# Residue replacements in a nanobody against capsular synthesis regulator component B

The target is bacterial capsular synthesis regulator component B.

Target sequence: MNINDQHGTITDSVPVYEKKNRTAIIMEPCPITALGINNRLVESCGYRRDGIQQAGSLAELRLALAKYQPQLLIMELCGKSESVLDGLRLIAEVQAGSPHTALLVCTALDEPRVLRQLIASGIRGLMLKQEPAIALVHCVQQVLTGKRSFSHRIRQRHLHDAAASKPLTARELDVLTQLFSGKSVTNVALTLCRDIRTVSTHKRNAMLKLGFRNDGELYLQGKWMAMNGPSFVR

Starting nanobody, numbered sequentially along the chain: QLQLVESGGGLVQAGGSLRLSCTASGSTREMGWFRQGPGKEREFVAVISGSGSKTYYVDSVKGRFTISRDNAKNTLYLQMNSLKSEDTAVYYCAAASSGRNSKVYWGKGTRVTVSS

Predicted structure:
């Protein structure tokens, strides 16, 4: 079909359906929720079903990202066998390697320290799954126009300075991952083949970025680091 | 404000057992045990959720130590079995306070000495 003449333009640039198809990946561990997000993209955001790929885990998302370059990525933070820290690591990789992909995080995890890290990472949109479906549609429409879109529940969280914060580095995430697997700083250093002073510095810097003033706050108030996707729901 | 008092420390032979207690002066959320060995920095031992349903341990104590709590008594416990000389330390109770602006409070510590 040739519908490329609109108001006197001489180009083929009028959106040809196949050349202007929107592409998305949905990473969502719950099949019913994934279907709901898929349906809303089709019904309200101009997607065709064949333009949408689904992944049930971060591992599946990595495989999908190796094959496709979507315009939109909607993701939860992690699946059943993964952690929030794995999700933060993947988000940093996507931001660095695919800066034109609009990344929208739609998560059930309402944890201020995670939300601050997500905002600091530069993602295009952020919302909570507890919000109405219209919030998802609005966030998608905004991020596809190049805007950042934070939902109503996110704006209420008093995270106004998070965009100026620094996200956790890959090394800081590695140290936290090992600490929350049960390792002491000494054993983290052995596992990562790093000097113990370097590991201690990464731990301290991660704690400063997360707002933990001491190990008590880290371990008592940092439990979300070990959470997997299913544990987000109380 | 929130006060935490540990008890139950003492001298025990390697392979032995001790039970530590920590009583909080009010409601708490997460609670945990930390320890500081001679010449070392304070290190994490175990944490328990406010309801008591979730626990988390450092690897060196898994299978030997059990953290538990009795919320009716505002009391945290640490059952320490199969004690080793490297478990010698001052053990500190920590608790996150209830409420919107939760803070972490510490006890004064109770000494555990494991003799070989």
């Amino acid at each position: 079909m040739n519908i490329n003449d609109q108001h006197g333009t001489i180009t083929d640039s009028v959106p040809v359906y196949e050349k202007k198809n929107r592409t998305a990946i949905i990473m969502e561990p719950c099949p019913i929720t994934a279907l709901g997000i898929n349906n809303r993209l089709v019904e309200s955001c101009g997607y065709r079903r064949d333009g949408i790929q689904q992944a049930g885990s971060l591992a599946e998302l990595r495989l999908a990202l190796a094959k496709y370059q979507p315009q939109l990525l909607i993701m939860e933070l992690c699946g059943k066998s993964e952690s929030v820290l794995d999700g933060l690591r993947l988000i940093a990789e996507v931001q660095a390697g695919s800066p034109h992909t609009a990344l929208l995080v739609c998560t059930a995890l309402d944890e201020p320290r995670v939300l601050r890290q997500l905002i600091a990472s530069g993602i295009r949109g952020l919302m909570l799954k507890q919000e109405p479906a219209i919030a998802l549609v609005h966030c998608v429409q905004q991020v596809l126009t190049g805007k950042r879109s934070f939902s109503h529940r996110i704006r209420q969280r008093h995270l106004h300075d998070a965009a100026a914060s620094k996200p956790l580095t890959a090394r800081e995430l590695d140290v936290l991952t090992q600490l929350f697997s049960g390792k002491s700083v000494t054993n983290v250093a052995l596992t990562l083949c790093r000097d113990i002073r370097t590991v201690s510095t990464h731990k301290r810097n991660a704690m400063l970025k997360l707002g933990f003033r001491n190990d008590g706050e880290l371990y008592l108030q940092g439990k979300w680091m070990a959470m997997n996707g299913p544990s987000f729901v109380r | 404000q929130l006060q935490l008092v540990e008890s139950g420390g003492g001298l025990v032979q390697a392979g032995g057992s001790l039970r530590l207690s920590c009583t909080a002066s009010g409601s708490t959320r997460e609670m945990g045990w930390f320890r500081q060995g001679p010449g070392k920095e304070r290190e994490f031992v175990a944490v328990i959720s406010g309801s008591g349903s979730k626990t988390y341990y450092v690897d060196s104590v898994k299978g030997r130590f059990t953290i538990s709590r009795d919320n009716a008594k505002n009391t945290l416990y640490l059952q320490m079995n199969s004690l080793k000389s490297e478990d010698t330390a001052v053990y500190y109770c920590a608790a996150a306070s209830s409420g919107r602006n939760s803070k972490v409070y510490w006890g004064k510590g109770t000494r555990v000495t494991v003799s070989s």

All structures and changes in binding described here are computed predictions, not measurements.

## 1. Valine 104 to histidine

The first mutant changes binder valine 104 to histidine. The valine rests against target Gly216, Glu217, Leu220 and Gln221. Against the running best, here the starting nanobody, the replacement likely loses on binding by a wide margin. No reliable bound arrangement emerges, perhaps because a larger, more polar ring cannot sit so close to the target helix.

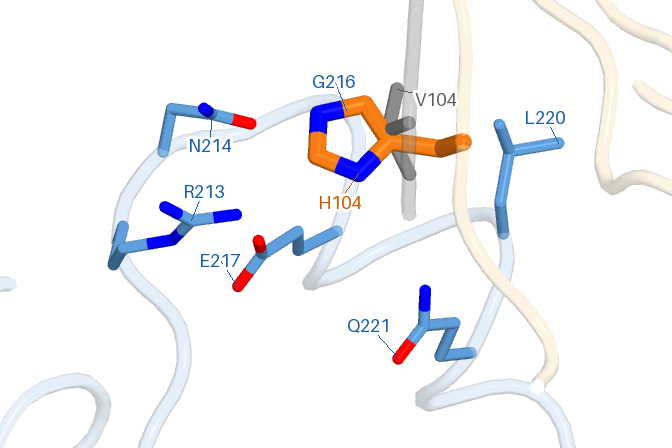
Binder valine 104 (gray) to histidine (orange), with target residues in blue, including Gly216, Glu217, Leu220 and Gln221. Only one of the repeated predictions is pictured each time, with dashes for its possible hydrogen bonds; the text goes by what most predictions agree on, which may be fewer bonds.

## 2. Glycine 32 to histidine, tyrosine 56 to isoleucine

This mutant changes binder glycine 32 to histidine and tyrosine 56 to isoleucine. Gly32 grazes target Leu220, while Tyr56 lies against target Phe180 and hydrogen-bonds to the backbone from Leu179 to Gly182. With this pair, predicted binding goes down sharply. The nanobody cannot be placed with confidence. Crowding at position 32, loss of the ring at 56, or both could be responsible.

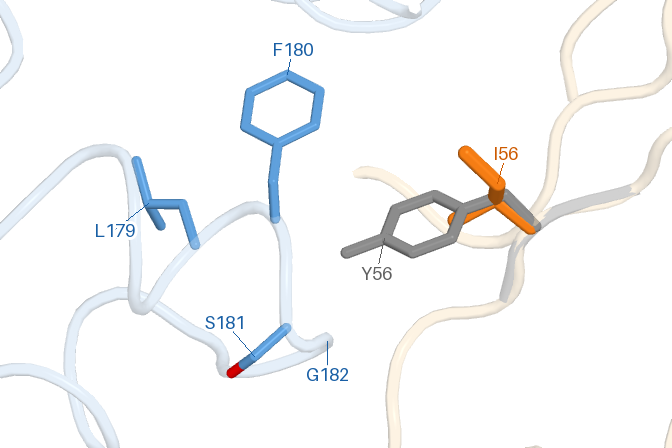
Binder tyrosine 56 to isoleucine, overlaid on the earlier design's pose beside target Leu179, Phe180, Ser181 and Gly182.

## 3. Glycine 32 to tyrosine

Binder glycine 32, at the edge of target Leu220, now changes alone to tyrosine. This variant should bind the target much less tightly than the running best. Its position on the target is uncertain. Glycine has no side chain, so a plausible reading is that this spot has no room for an aromatic ring.

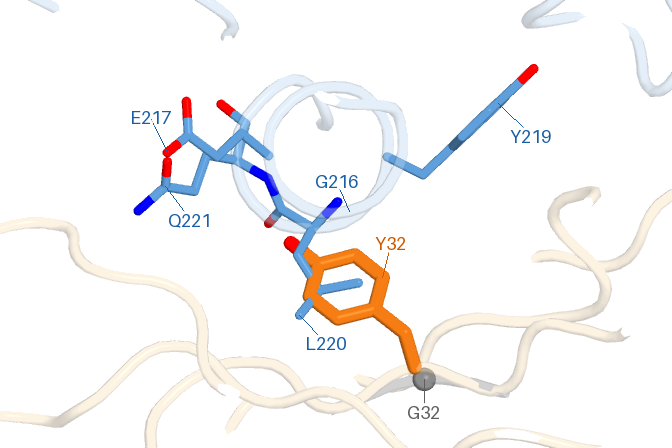
Binder glycine 32 to tyrosine, overlaid on the earlier design's pose near target Gly216, Tyr219 and Leu220.

## 4. Alanine 96 to phenylalanine

Binder alanine 96, which only brushes target Leu220 and Gln221, changes to phenylalanine. Modelling the replacement suggests far poorer binding to the target. No dependable complex is obtained. As at position 32, light contact from a small residue need not signal a cavity, and the added ring may push the helix away.

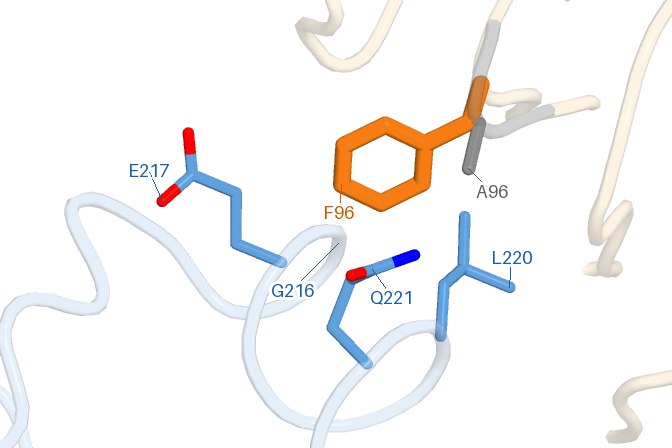
Binder alanine 96 to phenylalanine, with target Gly216, Glu217, Leu220 and Gln221.

## 5. Glutamate 30 to tyrosine, alanine 94 to valine

This mutant changes binder glutamate 30 to tyrosine and alanine 94 to valine. Glu30 leans on target Leu220, which Ala94 only just reaches. Owing to the pair, the complex is predicted to weaken, and the starting nanobody remains the running best.

Both new residues contact Leu220, and binder Tyr30 and Tyr56 reach target Lys223, but binder Phe34 loses Leu220. That rearrangement, or removing a negative charge near Lys223, may outweigh the added packing.

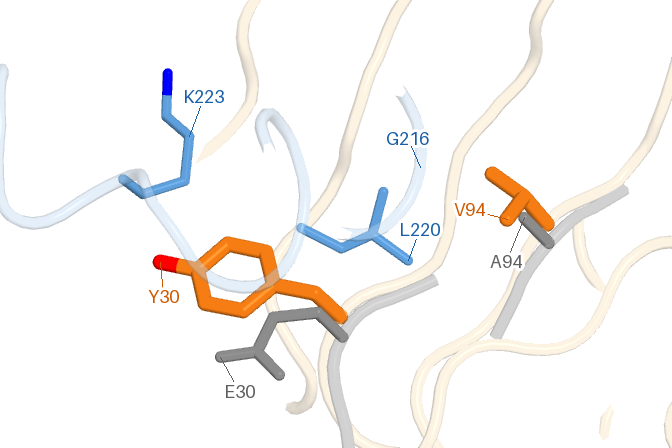
Binder glutamate 30 to tyrosine and alanine 94 to valine, with target Gly216, Leu220 and Lys223.

## 6. Lysine 54 to tryptophan

Binder lysine 54, in marginal contact with target Ser231, changes to tryptophan. It would seem that the replacement leaves predicted affinity for the target higher, and the mutant becomes the running best. Trp54 lies against target Lys223 and Ala226. Its broad ring probably covers the alanine and the hydrocarbon part of the lysine, and removing a positive charge near Lys223 may also help.

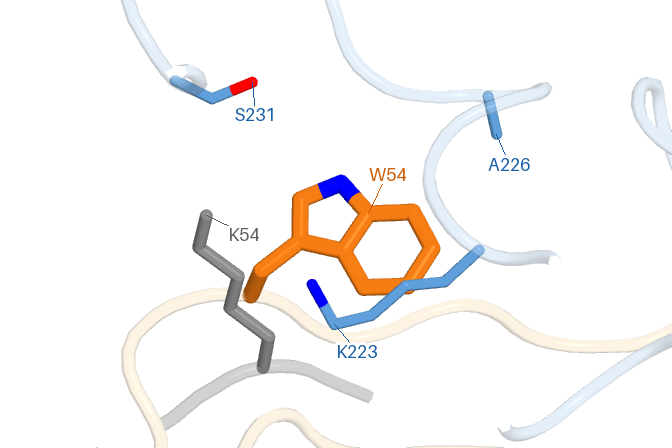
Binder lysine 54 to tryptophan, with target Lys223, Ala226 and Ser231.

## 7. Valine 47 to leucine, alanine 94 to valine

This mutant changes binder valine 47 to leucine and alanine 94 to valine. In the running best, both residues contact target Leu220. Against that design, the pair likely wins on binding, and both replacements are carried forward.

Leu47 and Val94 stay on Leu220, and Leu47 extends to target Lys223. Modestly larger aliphatic groups may fit the helix more snugly, although neither can be credited alone. Binder Phe34 again loses Leu220, so that loss by itself is unlikely to explain mutant 5.

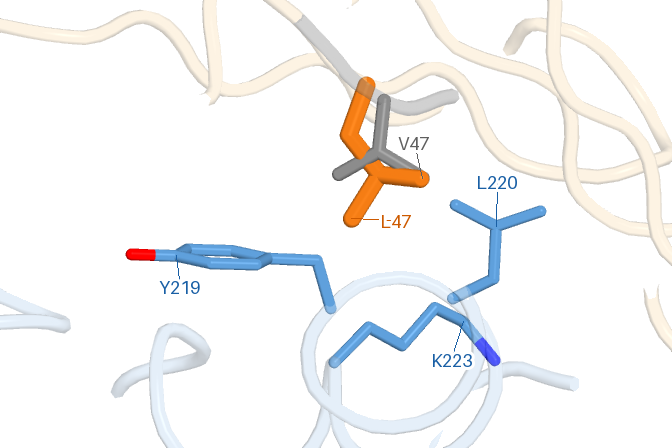
Binder valine 47 to leucine, with target Tyr219, Leu220 and Lys223.

## 8. Glycine 50 to alanine

Binder glycine 50, which has no lasting contact with the target, changes to alanine. With this replacement, predicted binding stays about where it was, and the running best keeps its glycine. The alanine does not engage the target either, so its methyl group presumably lies outside the interface.

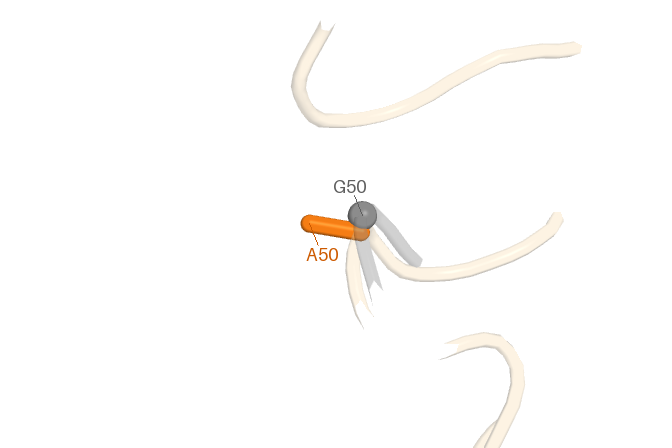
Binder glycine 50 to alanine, with no target residue close enough to draw.

## 9. Leucine 47 to tyrosine, valine 104 to leucine

This mutant changes binder leucine 47 to tyrosine and valine 104 to leucine. Leu47 touches target Leu220 and Lys223, and Val104 covers target Gly216, Glu217, Leu220 and Gln221. The variant should bind far less tightly than the running best. It yields no trustworthy bound structure. Both replacements add bulk around Leu220, and either could overfill the site.

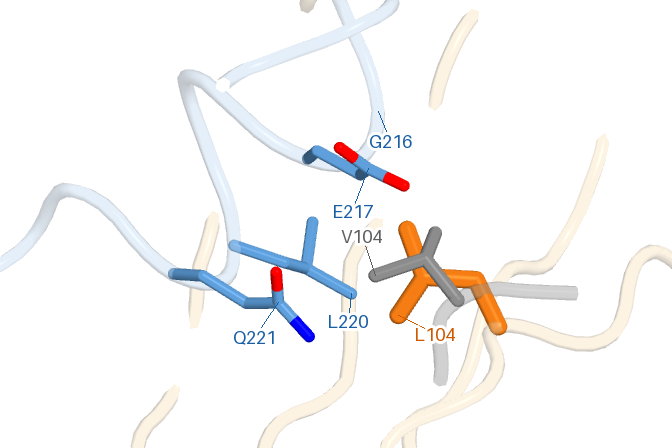
Binder valine 104 to leucine, with target Gly216, Glu217, Leu220 and Gln221.

## 10. Tryptophan 54 to methionine, alanine 95 to isoleucine

Here the binder replacements are tryptophan 54 to methionine and alanine 95 to isoleucine. Trp54 now spans target Lys223, Ala226 and Met227, while Ala95 skims target Leu220. Modelling the pair suggests much poorer binding.

Met54 makes no sustained contact, and Ile95 still only skims Leu220. Binder Ala96 gains Leu220, but binder Leu47 loses Lys223. Losing the ring's packing is a likely cause, though the isoleucine may contribute.

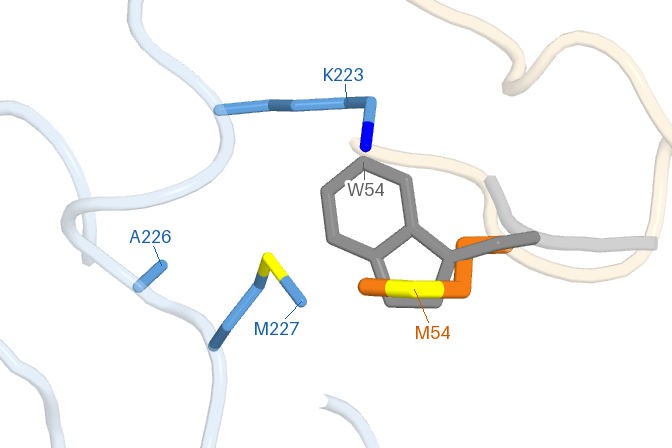
Binder tryptophan 54 to methionine, with target Lys223, Ala226 and Met227.

## 11. Glutamate 30 to aspartate

Binder glutamate 30 changes to aspartate. In the running best, it contacts target Leu220 and Lys223 and forms a salt bridge with the lysine. After the replacement, the complex is expected to stay about as strong as before, and Glu30 is retained.

The shorter Asp30 keeps the salt bridge but gives up Leu220, and binder Leu47 loses Lys223. Charge may therefore matter more here than length.

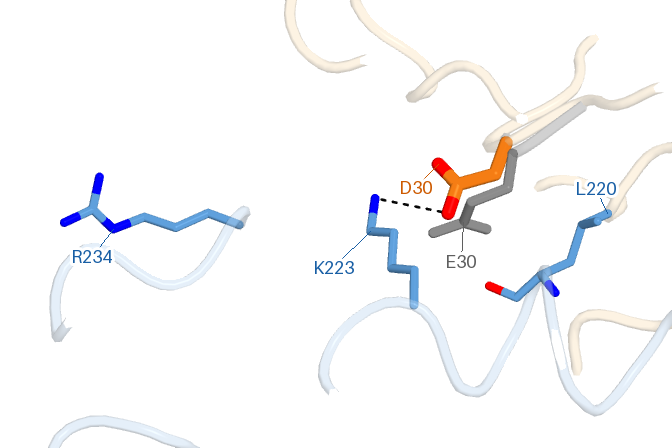
Binder glutamate 30 to aspartate, with target Leu220, Lys223 and Arg234.

## 12. Glycine 50 to tryptophan

Binder glycine 50, still without a stable target contact, changes to tryptophan. It would seem that this leaves predicted affinity roughly where it was, and the running best stands. Even this large ring finds no steady partner, which suggests that the position lies clear of the target. Binder Leu47 loses target Lys223 at no evident cost.

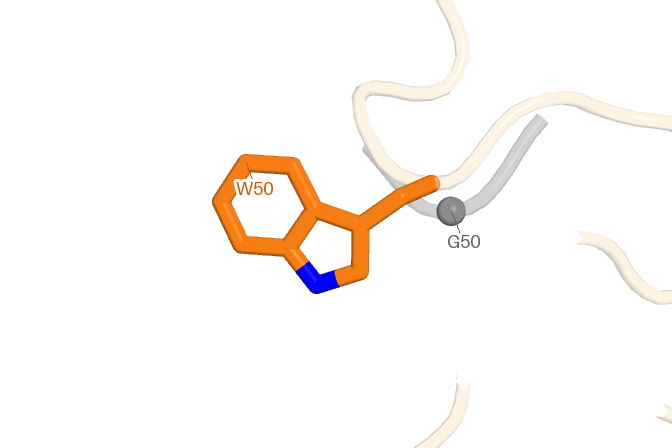
Binder glycine 50 to tryptophan, with no target residue near enough to show.

## 13. Tryptophan 54 to serine

Binder tryptophan 54, which lies across target Lys223, Ala226 and Met227, changes to serine. Against the running best, the replacement likely loses on binding. Ser54 has no persistent target contact, and binder Tyr56 loses its contact with Ala226. This single change supports the inference that position 54 needs a large surface to reach this part of the target.

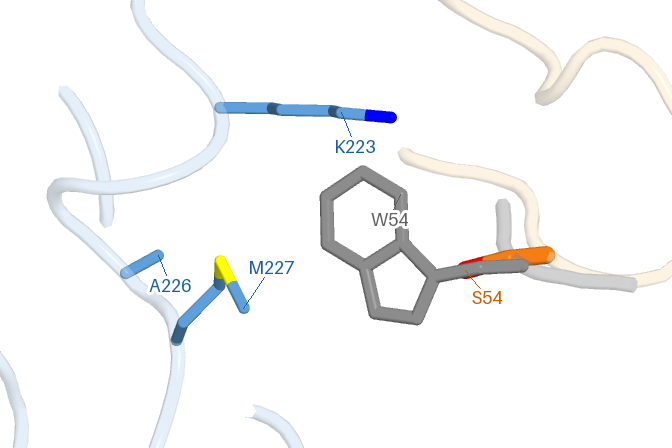
Binder tryptophan 54 to serine, with target Lys223, Ala226 and Met227.

## 14. Leucine 47 to valine, valine 104 to leucine

This mutant changes binder leucine 47 to valine and valine 104 to leucine. Leu47 meets target Leu220 and Lys223, while Val104 meets target Gly216, Glu217, Leu220 and Gln221. With this exchange, computed binding goes down steeply.

Val47 keeps only Leu220, Leu104 loses Gln221, and binder Trp54 loses target Met227. A new hydrogen bond from binder Lys62 to the backbone of target Ser181 does not compensate. The composition is unchanged, so side-chain shape appears to matter, although the two effects cannot be separated.

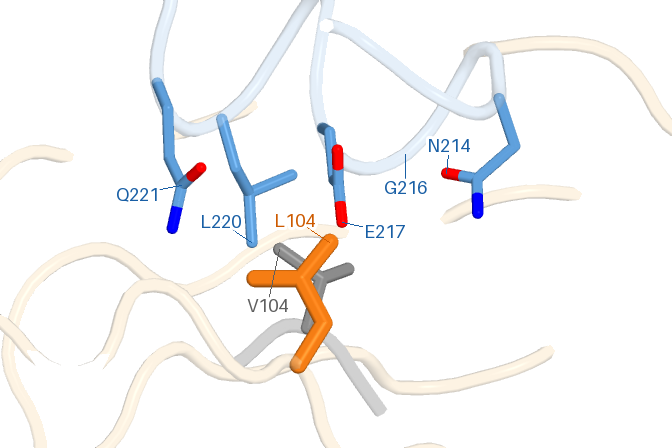
Binder valine 104 to leucine, with target Asn214, Gly216, Glu217, Leu220 and Gln221.

## 15. Valine 94 to proline, alanine 95 to lysine

The binder replacements are valine 94 to proline and alanine 95 to lysine. Val94 sits against target Leu220, which Ala95 touches lightly. The variant should bind the target much less tightly than the running best. No convincing bound arrangement results. Proline may distort the nanobody's strand, and a long, charged lysine may fit poorly in place of alanine.

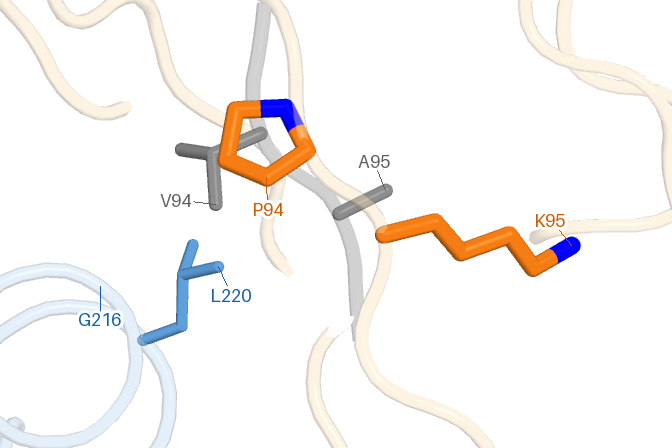
Binder valine 94 to proline and alanine 95 to lysine, with target Gly216 and Leu220.

## 16. Tyrosine 56 to phenylalanine

Binder tyrosine 56 changes to phenylalanine. The tyrosine hydrogen-bonds to the backbone of target Leu179, Phe180 and Gly182 and rests on target Phe180 and Ala226. Modelling the replacement suggests better binding, and the mutant becomes the running best.

Phe56 lacks those hydrogen bonds but nestles among target Phe180, Ser181, Gly182, Tyr219 and Ala226. Without the hydroxyl, the ring may settle more fully between loop and helix. The hydrogen bonds may also have done little more than repay the cost of removing that hydroxyl from water.

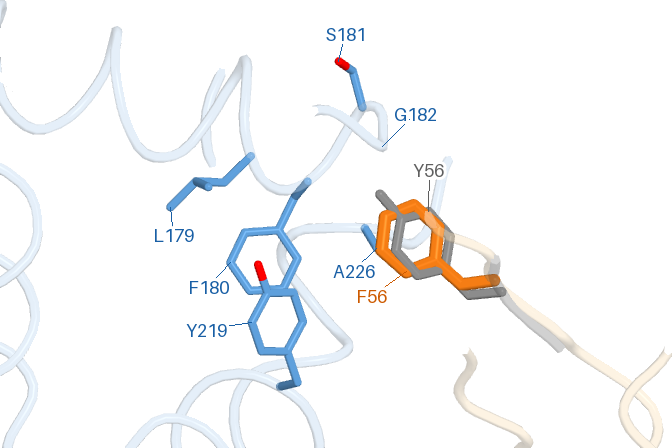
Binder tyrosine 56 to phenylalanine, with target Leu179, Phe180, Ser181, Gly182, Tyr219 and Ala226.

## 17. Tryptophan 54 to methionine, phenylalanine 56 to aspartate

This mutant changes binder tryptophan 54 to methionine and phenylalanine 56 to aspartate. Trp54 covers target Lys223, Ala226 and Met227, and Phe56 contacts target Phe180, Ser181, Gly182, Tyr219 and Ala226. Owing to the pair, the modelled complex weakens greatly.

Met54 holds no steady contact. Asp56 forms a salt bridge with Lys223, while binder Glu30 loses its own and binder Leu47 loses target Leu220. The mutant apparently gives up aromatic packing and merely relocates a charge pair.

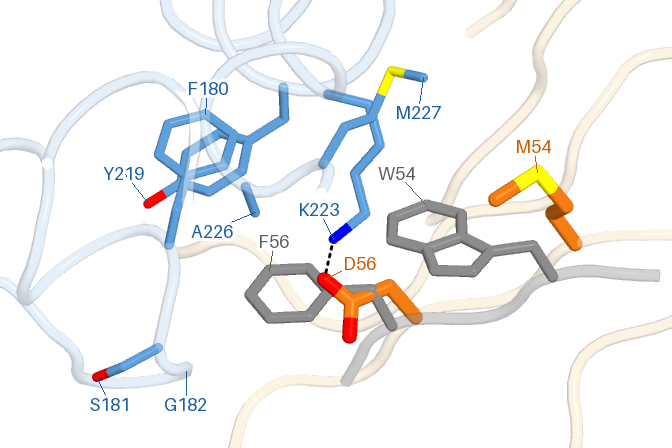
Binder phenylalanine 56 to aspartate and tryptophan 54 to methionine, with target Phe180, Tyr219, Lys223, Ala226 and Met227.

## The overall best design and what the target favors

Mutant 16 is the overall best and is predicted to bind far better than the starting nanobody, with a confidently modelled interface. It carries valine 47 to leucine, lysine 54 to tryptophan, tyrosine 56 to phenylalanine and alanine 94 to valine.

Final sequence: QLQLVESGGGLVQAGGSLRLSCTASGSTREMGWFRQGPGKEREFVALISGSGSWTFYVDSVKGRFTISRDNAKNTLYLQMNSLKSEDTAVYYCVAASSGRNSKVYWGKGTRVTVSS

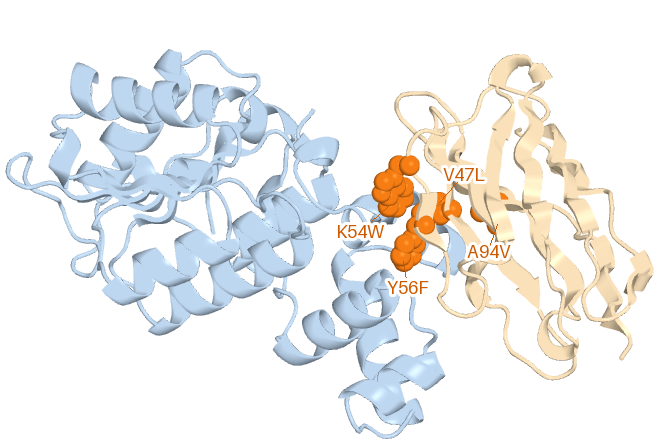
The final complex, with the target in pale blue, the binder in pale orange and side chains that differ from the start as orange spheres.

The predictions favor a closely fitted, mostly nonpolar surface along the target helix around Leu220. Medium aliphatic side chains suit its center, with leucine at binder position 47 and valines at 94 and 104. Aromatic rings suit the adjoining patch: tryptophan at 54 over target Lys223, Ala226 and Met227, and phenylalanine at 56 against target Phe180 and Tyr219. Either acidic residue at binder position 30 pairs with Lys223.

Other binder contacts remain untested by replacement. Phe34, Phe44 and Trp106 together cover target Asp215, Gly216 and Tyr219, while the backbones of binder Asp59 and Ser102 hydrogen-bond to target Gly182 and Gln221, respectively. Binder position 50 accepts a small or large residue without predicted gain.

The predictions argue against rings at binder positions 32 and 96, histidine at 104 and serine at 54. Tyrosine at 30 or 47, methionine at 54, isoleucine or aspartate at 56, proline at 94, larger residues at 95 and leucine at 104 also look unfavorable, but that evidence comes only from paired replacements.